The target is a CENP-V/GFA domain-containing protein from Alphaproteobacteria.

Target sequence: MSVEGGCECGALRYRVTGEPHDTGYCHCRICQRTSGAPLQAFARVRADQLAYVRGAPAVYHSSEWGQREFCPHCGSQLLYRSREAPHDIAFNTPTLDDPGLFPPRQHVWYGSHLAWFEVRDDLPRS

Starting minibinder sequence: GEEVEREIQALKKQFINMIQEVADAKLDEKGERLTKKDFEEVFQAFVAENGEASEEILETVKKRVLYYVVFTPFQ

Modelled complex:
């Protein structure tokens, strides 16, 4: 099974094969600042499950190990990679052509969630 | 089995909370990101608070929390 996603303007596209091994919402301050949203929804795949199929991303090195990849034309945030976990890629699931495919199963870095934004679910928070 | 896994989950939650507090304070107070040195320092403080836990359990917790920090929360 293969699905695609990309940035808002169409310049940057990716393809995902198979199923993610993890999904969630991240509430961390870096996710909030880079997106301008209260959280980012993500899925995690092995690095061999995802490839860019159009364009090349701009890269922001957000820490000693992390990098965030986005469209240089429209700013859409697509992927996160870590040098400390090089065999895994996280991607922002709302950037899929079908954004409902991989619903989140957890909340991470919940200590930084914004008090005025509450997601009503029974999912675990860490 | 189940008793050991329960201990691992409790210790993991404790260590994650300690790391998040340090990471958020550094960002809010200094505009700085968590470093590998910070992670190691917090781990040593965590070990000091949990001296009764086995070395094998503490190393398992360290590995799982490292993955959480460097990947799941996008730090």
């Amino acid at each position: 099974m293969s699905v695609e996603g990309g940035c808002e303007c169409g310049a940057l596209r990716y393809r995902v094969t198979g199923e993610p091994h993890d999904t969630g919402y991240c509430h961390c301050r870096i996710c909030q600042r880079t997106s301008g949203a209260p959280l980012q929804a993500f899925a995690r795949v092995r690095a061999d499950q995802l490839a860019y199929v159009r364009g090349a991303p701009a890269v922001y090195h957000s820490s000693e190990w992390g990098q965030r990849e986005f469209c240089p034309h429209c700013g859409s945030q697509l992927l996160y990679r870590s040098r400390e976990a090089p065999h895994d890629i996280a991607f922002n699931t709302p950037t899929l052509d079908d954004p409902g495919l991989f619903p989140p199963r957890q909340h991470v870095w919940y200590g930084s969630h914004l008090a005025w934004f509450e997601v009503r679910d029974d999912l675990p928070r860490s | 089995g189940e008793e050991v896994e329960r201990e691992i989950q409790a210790l993991k939650k404790q260590f994650i909370n300690m790391i998040q507090e340090v990471a958020d304070a550094k960002l809010d107070e200094k505009g700085e990101r968590l470093t590998k040195k910070d992670f190691e320092e917090v781990f040593q403080a965590f070990v000091a608070e949990n001296g009764e836990a086995s070395e094998e359990i503490l190393e398992t917790v360290k590995k799982r929390v490292l993955y959480y920090v460097v990947f799941t929360p996008f730090q």

All structures and effects on binding are computed rather than measured, with each outcome reflecting how a structure prediction model rates the interface.

The change L27N, in the binder's first helix, comes out about level with the starting design in the prediction and is not kept. Leucine rests against target R29, whereas asparagine meets target I30 and makes a backbone hydrogen bond with target R33. Binder D28 also gains a salt bridge to that arginine, so gains and losses may cancel.

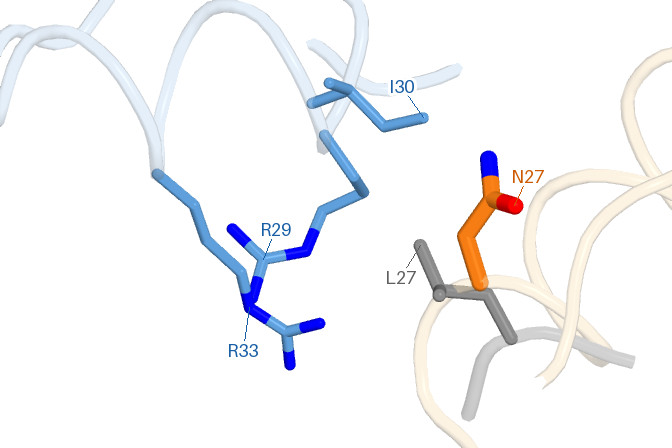
L27N, with the old side chain in gray, the new one in orange and target R29, I30 and R33 in blue. The close-ups each come from a single predicted structure, whose polar contacts are dashed; some don't hold up in repeat predictions, and the text doesn't count them.

K13Q, in the same helix, outperforms the starting design in silico and becomes the best design so far. Lysine has no stable partner on the target, while glutamine lies against the target's C-terminal S126. This added contact may account for the gain.

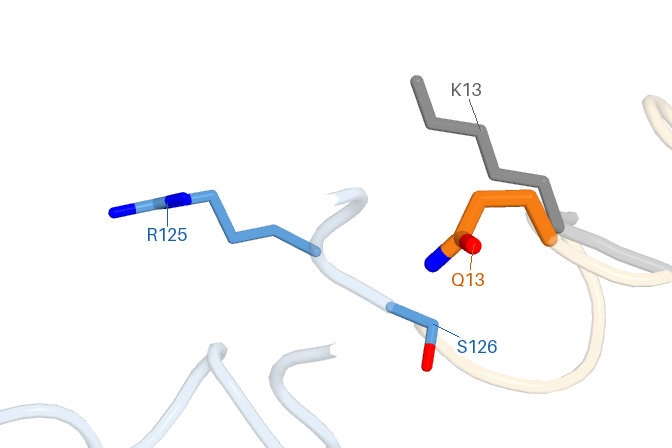
K13Q beside target R125 and S126.

A variant combining I16M, A23M, K36Q and F74Y comes out far behind the best design so far in the prediction. Beforehand, binder I16 and A23 only graze the target, K36 forms a salt bridge with target E84, and F74 sits against target C28 and W109. The variant cannot be placed reliably on the target, so its contacts offer no explanation.

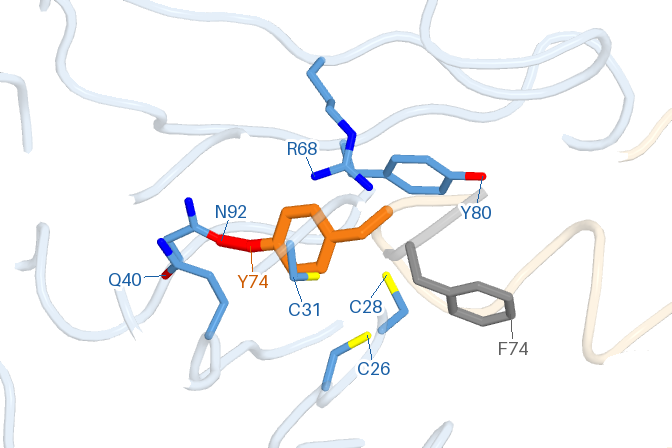
F74Y among target C26, C28, C31, R68 and Y80.

R33K, in the loop after the binder's first helix, is favored by the calculation and carried forward. Lysine preserves the packing against target I30 and the hydrogen bonds to target Y60 and the S62 backbone, and adds contact with target S63. The charge is unchanged, suggesting that the smaller ammonium group fits here better than a broad guanidinium.

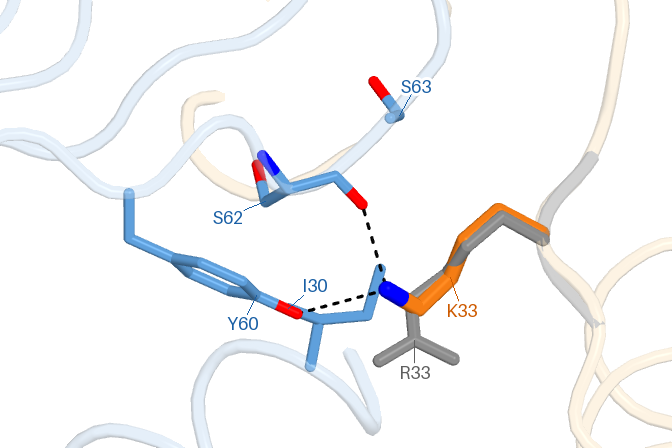
R33K with target I30, Y60, S62 and S63.

Q20E is far inferior by the score to the best design so far. The contacts do not explain this, since both side chains lie against target W109 and hydrogen-bond to the target G111 backbone. One possibility is that a charged group pays more than a neutral amide for shedding water at this first-helix position.

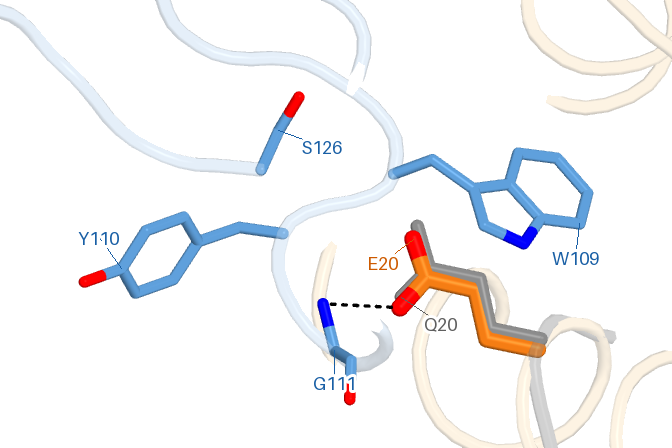
Q20E near target W109, Y110 and G111.

Together, Q13L, V70W, T72W and P73M underperform in silico. Binder L13 still touches target S126, W72 spreads from target V108 onto D22, F42 and Q106, and M73 reaches target W109. Position 70, however, loses its backbone hydrogen bonds to target Y80 and S82. The added bulk may displace the end of the binder's third helix, though no single change can be blamed.

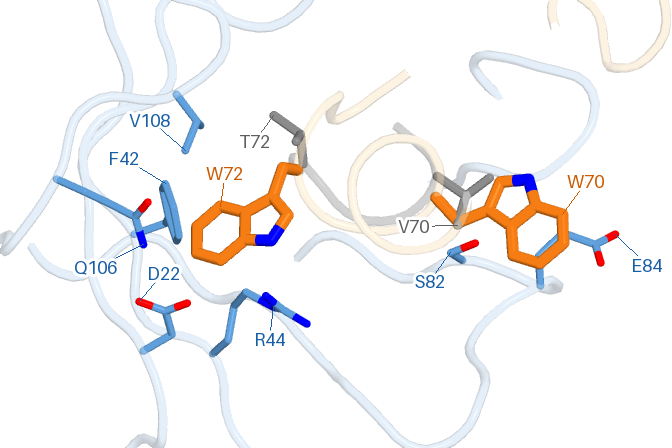
T72W and V70W with target D22, F42, S82, E84, Q106 and V108.

The calculation disfavors the combination of K33R, Y68F, F71R and T72S. Binder R71 gains a salt bridge to target D88 but brings positive charge close to target R44. Binder F68 lacks tyrosine's hydrogen bonds to target W109 and S126, although S72 forms new ones with target Y80 and W109. The variant also reverses the favorable R33K, so several causes are plausible.

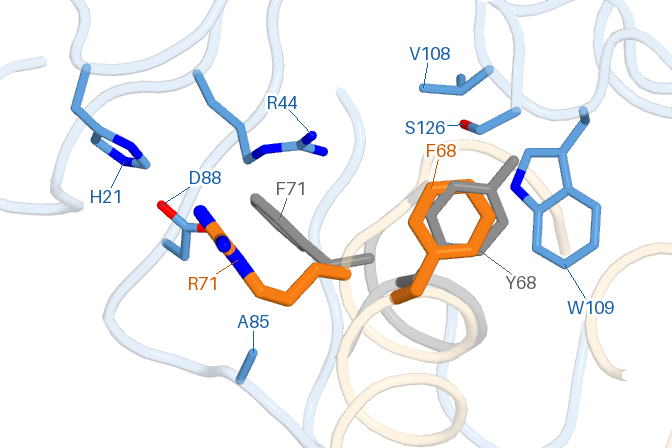
F71R and Y68F with target R44, D88, V108, W109 and S126.

With K33W, the binder comes out far behind in the prediction. Tryptophan keeps contact with target I30 and reaches target W109, but gives up the hydrogen bonds to target Y60 and the S62 backbone. Aromatic surface seems a poor substitute for these polar links.

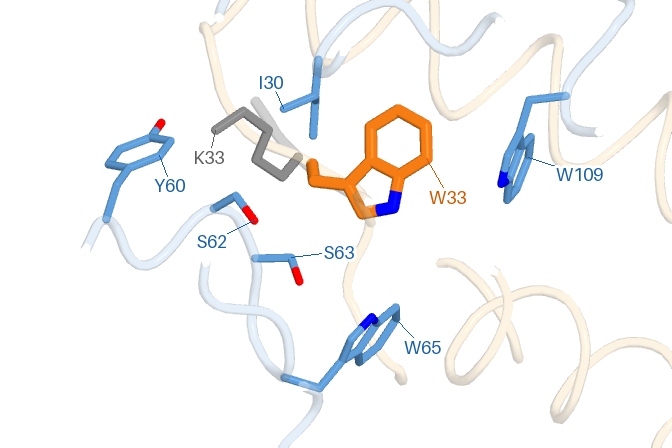
K33W beside target I30, Y60, S62 and W109.

A variant carrying T35W, K36R, F74M and Q75W underperforms by a wide margin in silico. Binder W35 only brushes target E64, against which threonine packs. Binder R36 retains the salt bridge to target E84 but loses lysine's packing there and on target W65. In the binder's tail, M74 and W75 both touch target W109, apparently without making up for losses elsewhere.

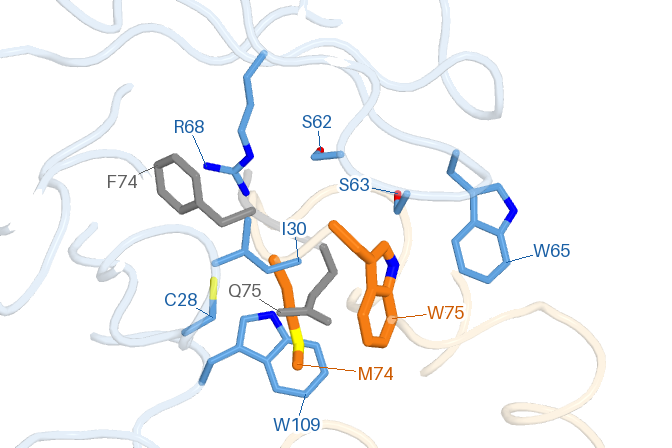
F74M and Q75W with target C28, S63, W65, R68 and W109.

By the score, Q13V is inferior to the best design so far. Glutamine reaches target S126, while the short, branched valine finds no lasting contact. This supports the inference from K13Q that touching the target's C-terminus is useful.

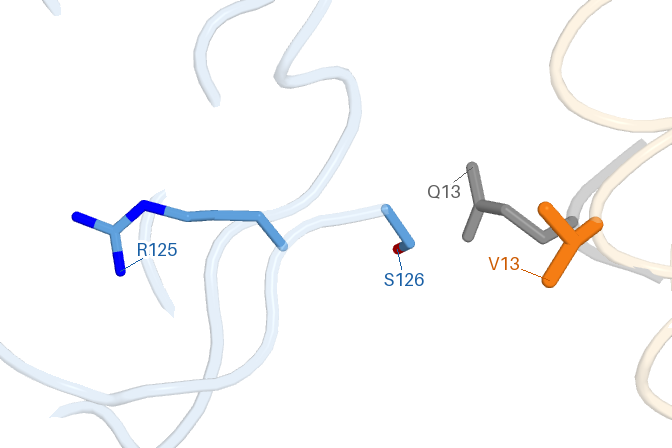
Q13V near target R125 and S126.

Q20K is strongly disfavored by the calculation. Lysine still lies against target W109 but loses the hydrogen bond to the target G111 backbone. The hydrogen bond from binder D24 to target S112 and the salt bridge from binder D28 to target R29 also disappear. With both charges faring badly, position 20 appears to need a neutral side chain.

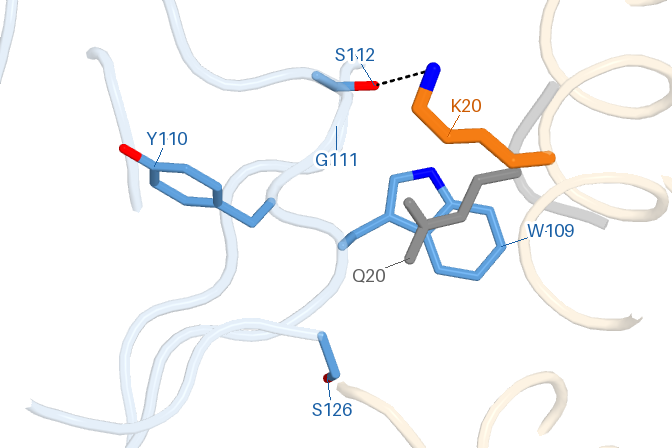
Q20K with target W109, G111 and S112.

K36D, at the start of the binder's second helix, comes out behind in the prediction. Aspartate keeps the backbone hydrogen bond with target E64 and adds a hydrogen bond to target W65. It also forfeits the salt bridge to target E84 and puts negative charge near E64, a likely mismatch with this acidic patch.

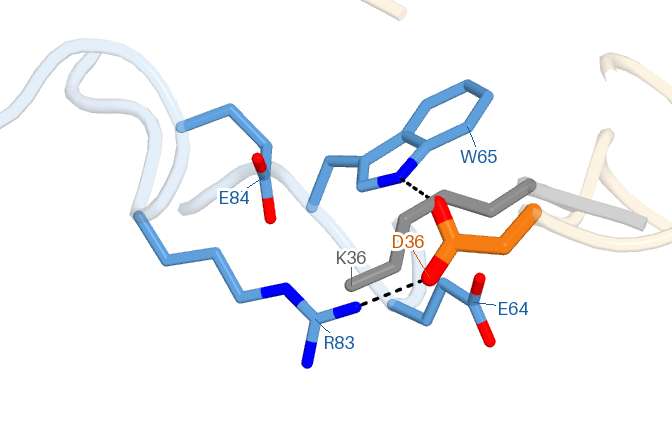
K36D among target E64, W65 and E84.

In the third helix, Y68M is superior by the score and joins K13Q and R33K in the best design so far. Methionine keeps the packing against target V108 and W109 without tyrosine's hydrogen bonds to target W109 and S126. Meanwhile, binder I16 and I19 settle onto target W109, and I16 also meets S126. A slimmer, flexible side chain may let the first helix approach more closely.

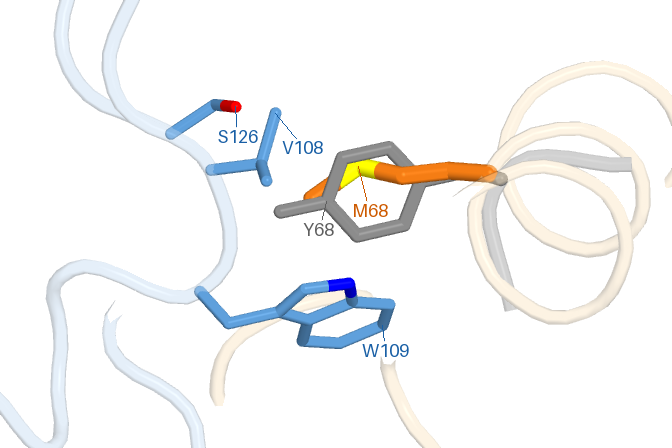
Y68M beside target V108, W109 and S126.

Combining M68F, V70A, F74N and Q75F leaves the binder far behind the updated design in the prediction. All four positions still touch the target, and A70 gains backbone hydrogen bonds to target Y80 and S82. Elsewhere, binder Y67 loses its hydrogen bond to target R44, and I16 parts from target S126. These mixed shifts do not clearly explain so large a drop.

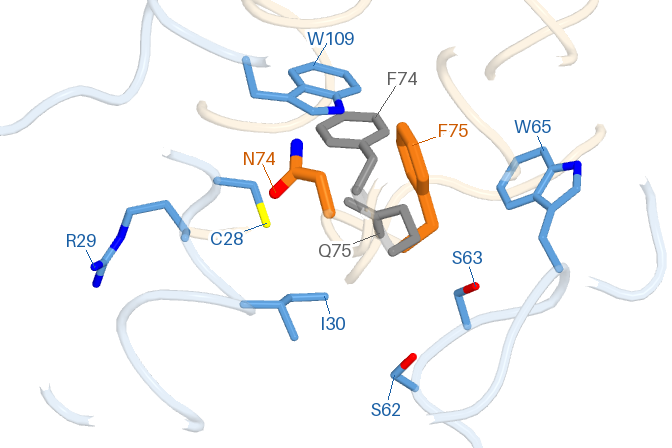
Q75F and F74N with target C28, S62, S63, W65 and W109.

K33F underperforms heavily in silico. Phenylalanine retains only the contact with target I30, as its ring cannot replace lysine's hydrogen bonds to target Y60 and S62. The parallel with tryptophan suggests that this site calls for a flexible chain tipped with a hydrogen-bond donor.

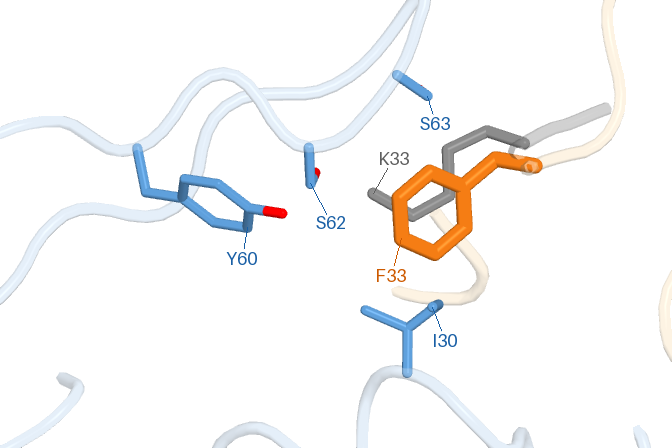
K33F with target I30, Y60, S62 and S63.

The calculation strongly disfavors I16S. Isoleucine lies against target W109 and S126, whereas serine holds on to neither, and binder I19 loses its contact with W109 too. A sizeable nonpolar side chain here probably helps seat the first helix on the target's tryptophan.

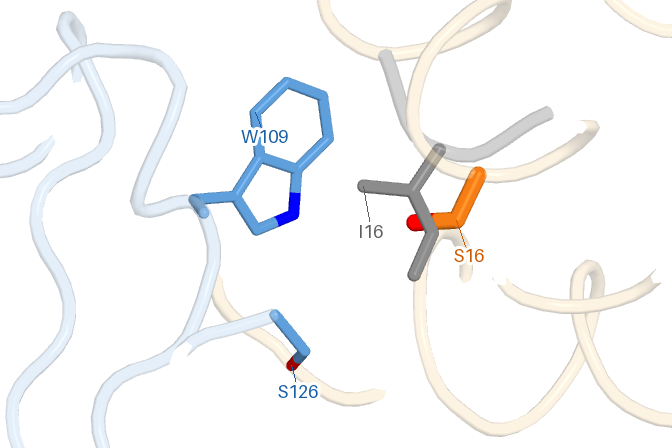
I16S near target W109 and S126.

Q20N comes out ahead in the prediction and is kept. One methylene shorter than glutamine, asparagine still packs against target W109 and G111 and hydrogen-bonds to the G111 backbone and target S112, losing only the bond to the W109 backbone. No new contact explains the gain, but a shorter neutral amide may fit with less strain.

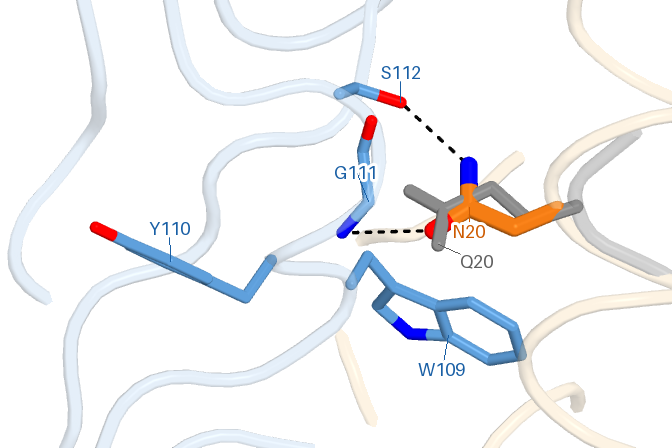
Q20N with target W109, Y110, G111 and S112.

At the binder's C-terminus, Q75L roughly ties with the best design so far in silico, and glutamine stays. Both residues touch target W65 and make backbone hydrogen bonds with target S62 and S63. Those bonds need no side-chain amide, which may be why the change matters little.

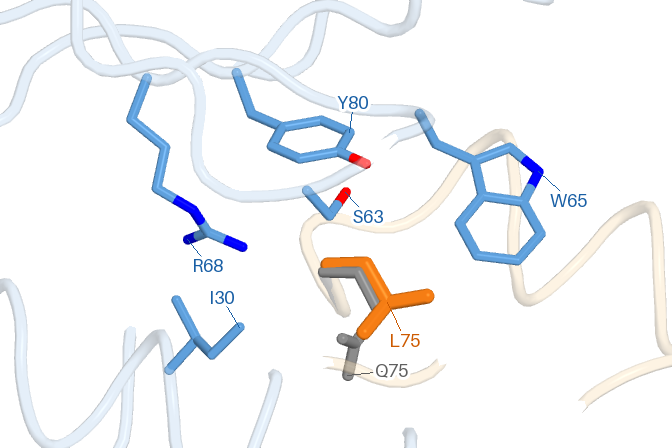
Q75L beside target S63, W65 and R68.

A variant with E41A, E55P, L66W and F71T outperforms the best design so far in silico, and all four changes are kept. Binder positions 41 and 55 have no stable target contact before or after. Binder W66 reaches target W65 and E84, where leucine makes no contact. Binder T71 gives up packing on target A85 but adds a hydrogen bond to target R44, a natural partner for a hydroxyl. Either new interaction could help, but their contributions are not separated.

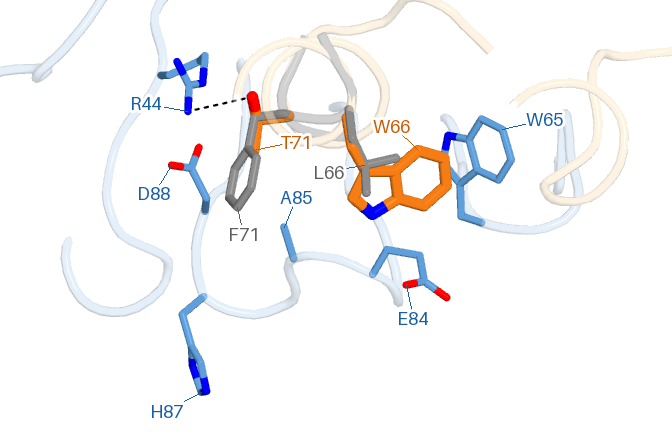
F71T and L66W with target R44, W65, E84, A85 and D88.

The best design overall carries K13Q, Q20N, R33K, E41A, E55P, L66W, Y68M and F71T. It is far superior to the starting design by the score, and its interface is predicted with confidence.

Final sequence: GEEVEREIQALKQQFINMINEVADAKLDEKGEKLTKKDFEAVFQAFVAENGEASPEILETVKKRVWYMVVTTPFQ

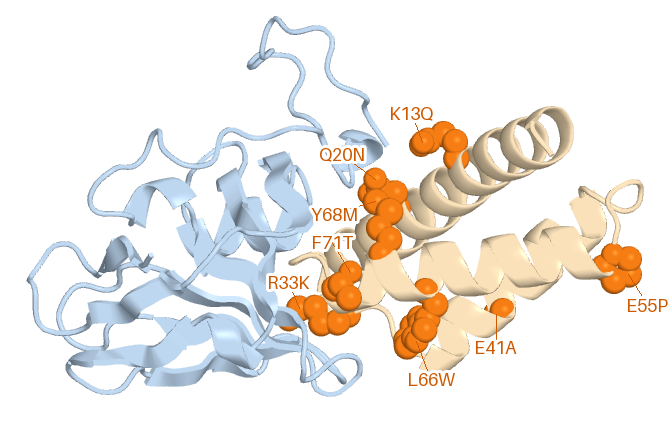
The final complex, with the target in pale blue, the binder in pale orange and the side chains that differ from the start as orange spheres.

The predictions favor a binder that surrounds target W109 with nonpolar side chains, here I16, I19, M68, V69 and F74. Beside this cluster, they prefer a neutral amide at binder position 20, asparagine over glutamine, to bond with target G111 and S112, and a glutamine at position 13 to reach target S126. Two binder lysines supply further anchors: K33 hydrogen-bonds to target Y60 and S62, and K36 pairs with target E84. In the third helix, tryptophan at 66 against target W65 and threonine at 71 against target R44 are favored, though only as part of a group of changes.

The calculations argue against either charge at binder position 20, an aromatic ring at 33, aspartate at 36, and side chains too short to reach the target at 13 or 16. Variants that add several bulky residues, including some in the tail, also fare poorly, although position 75 tolerates leucine. Overall, the predictions favor close nonpolar packing that leaves the polar anchors intact.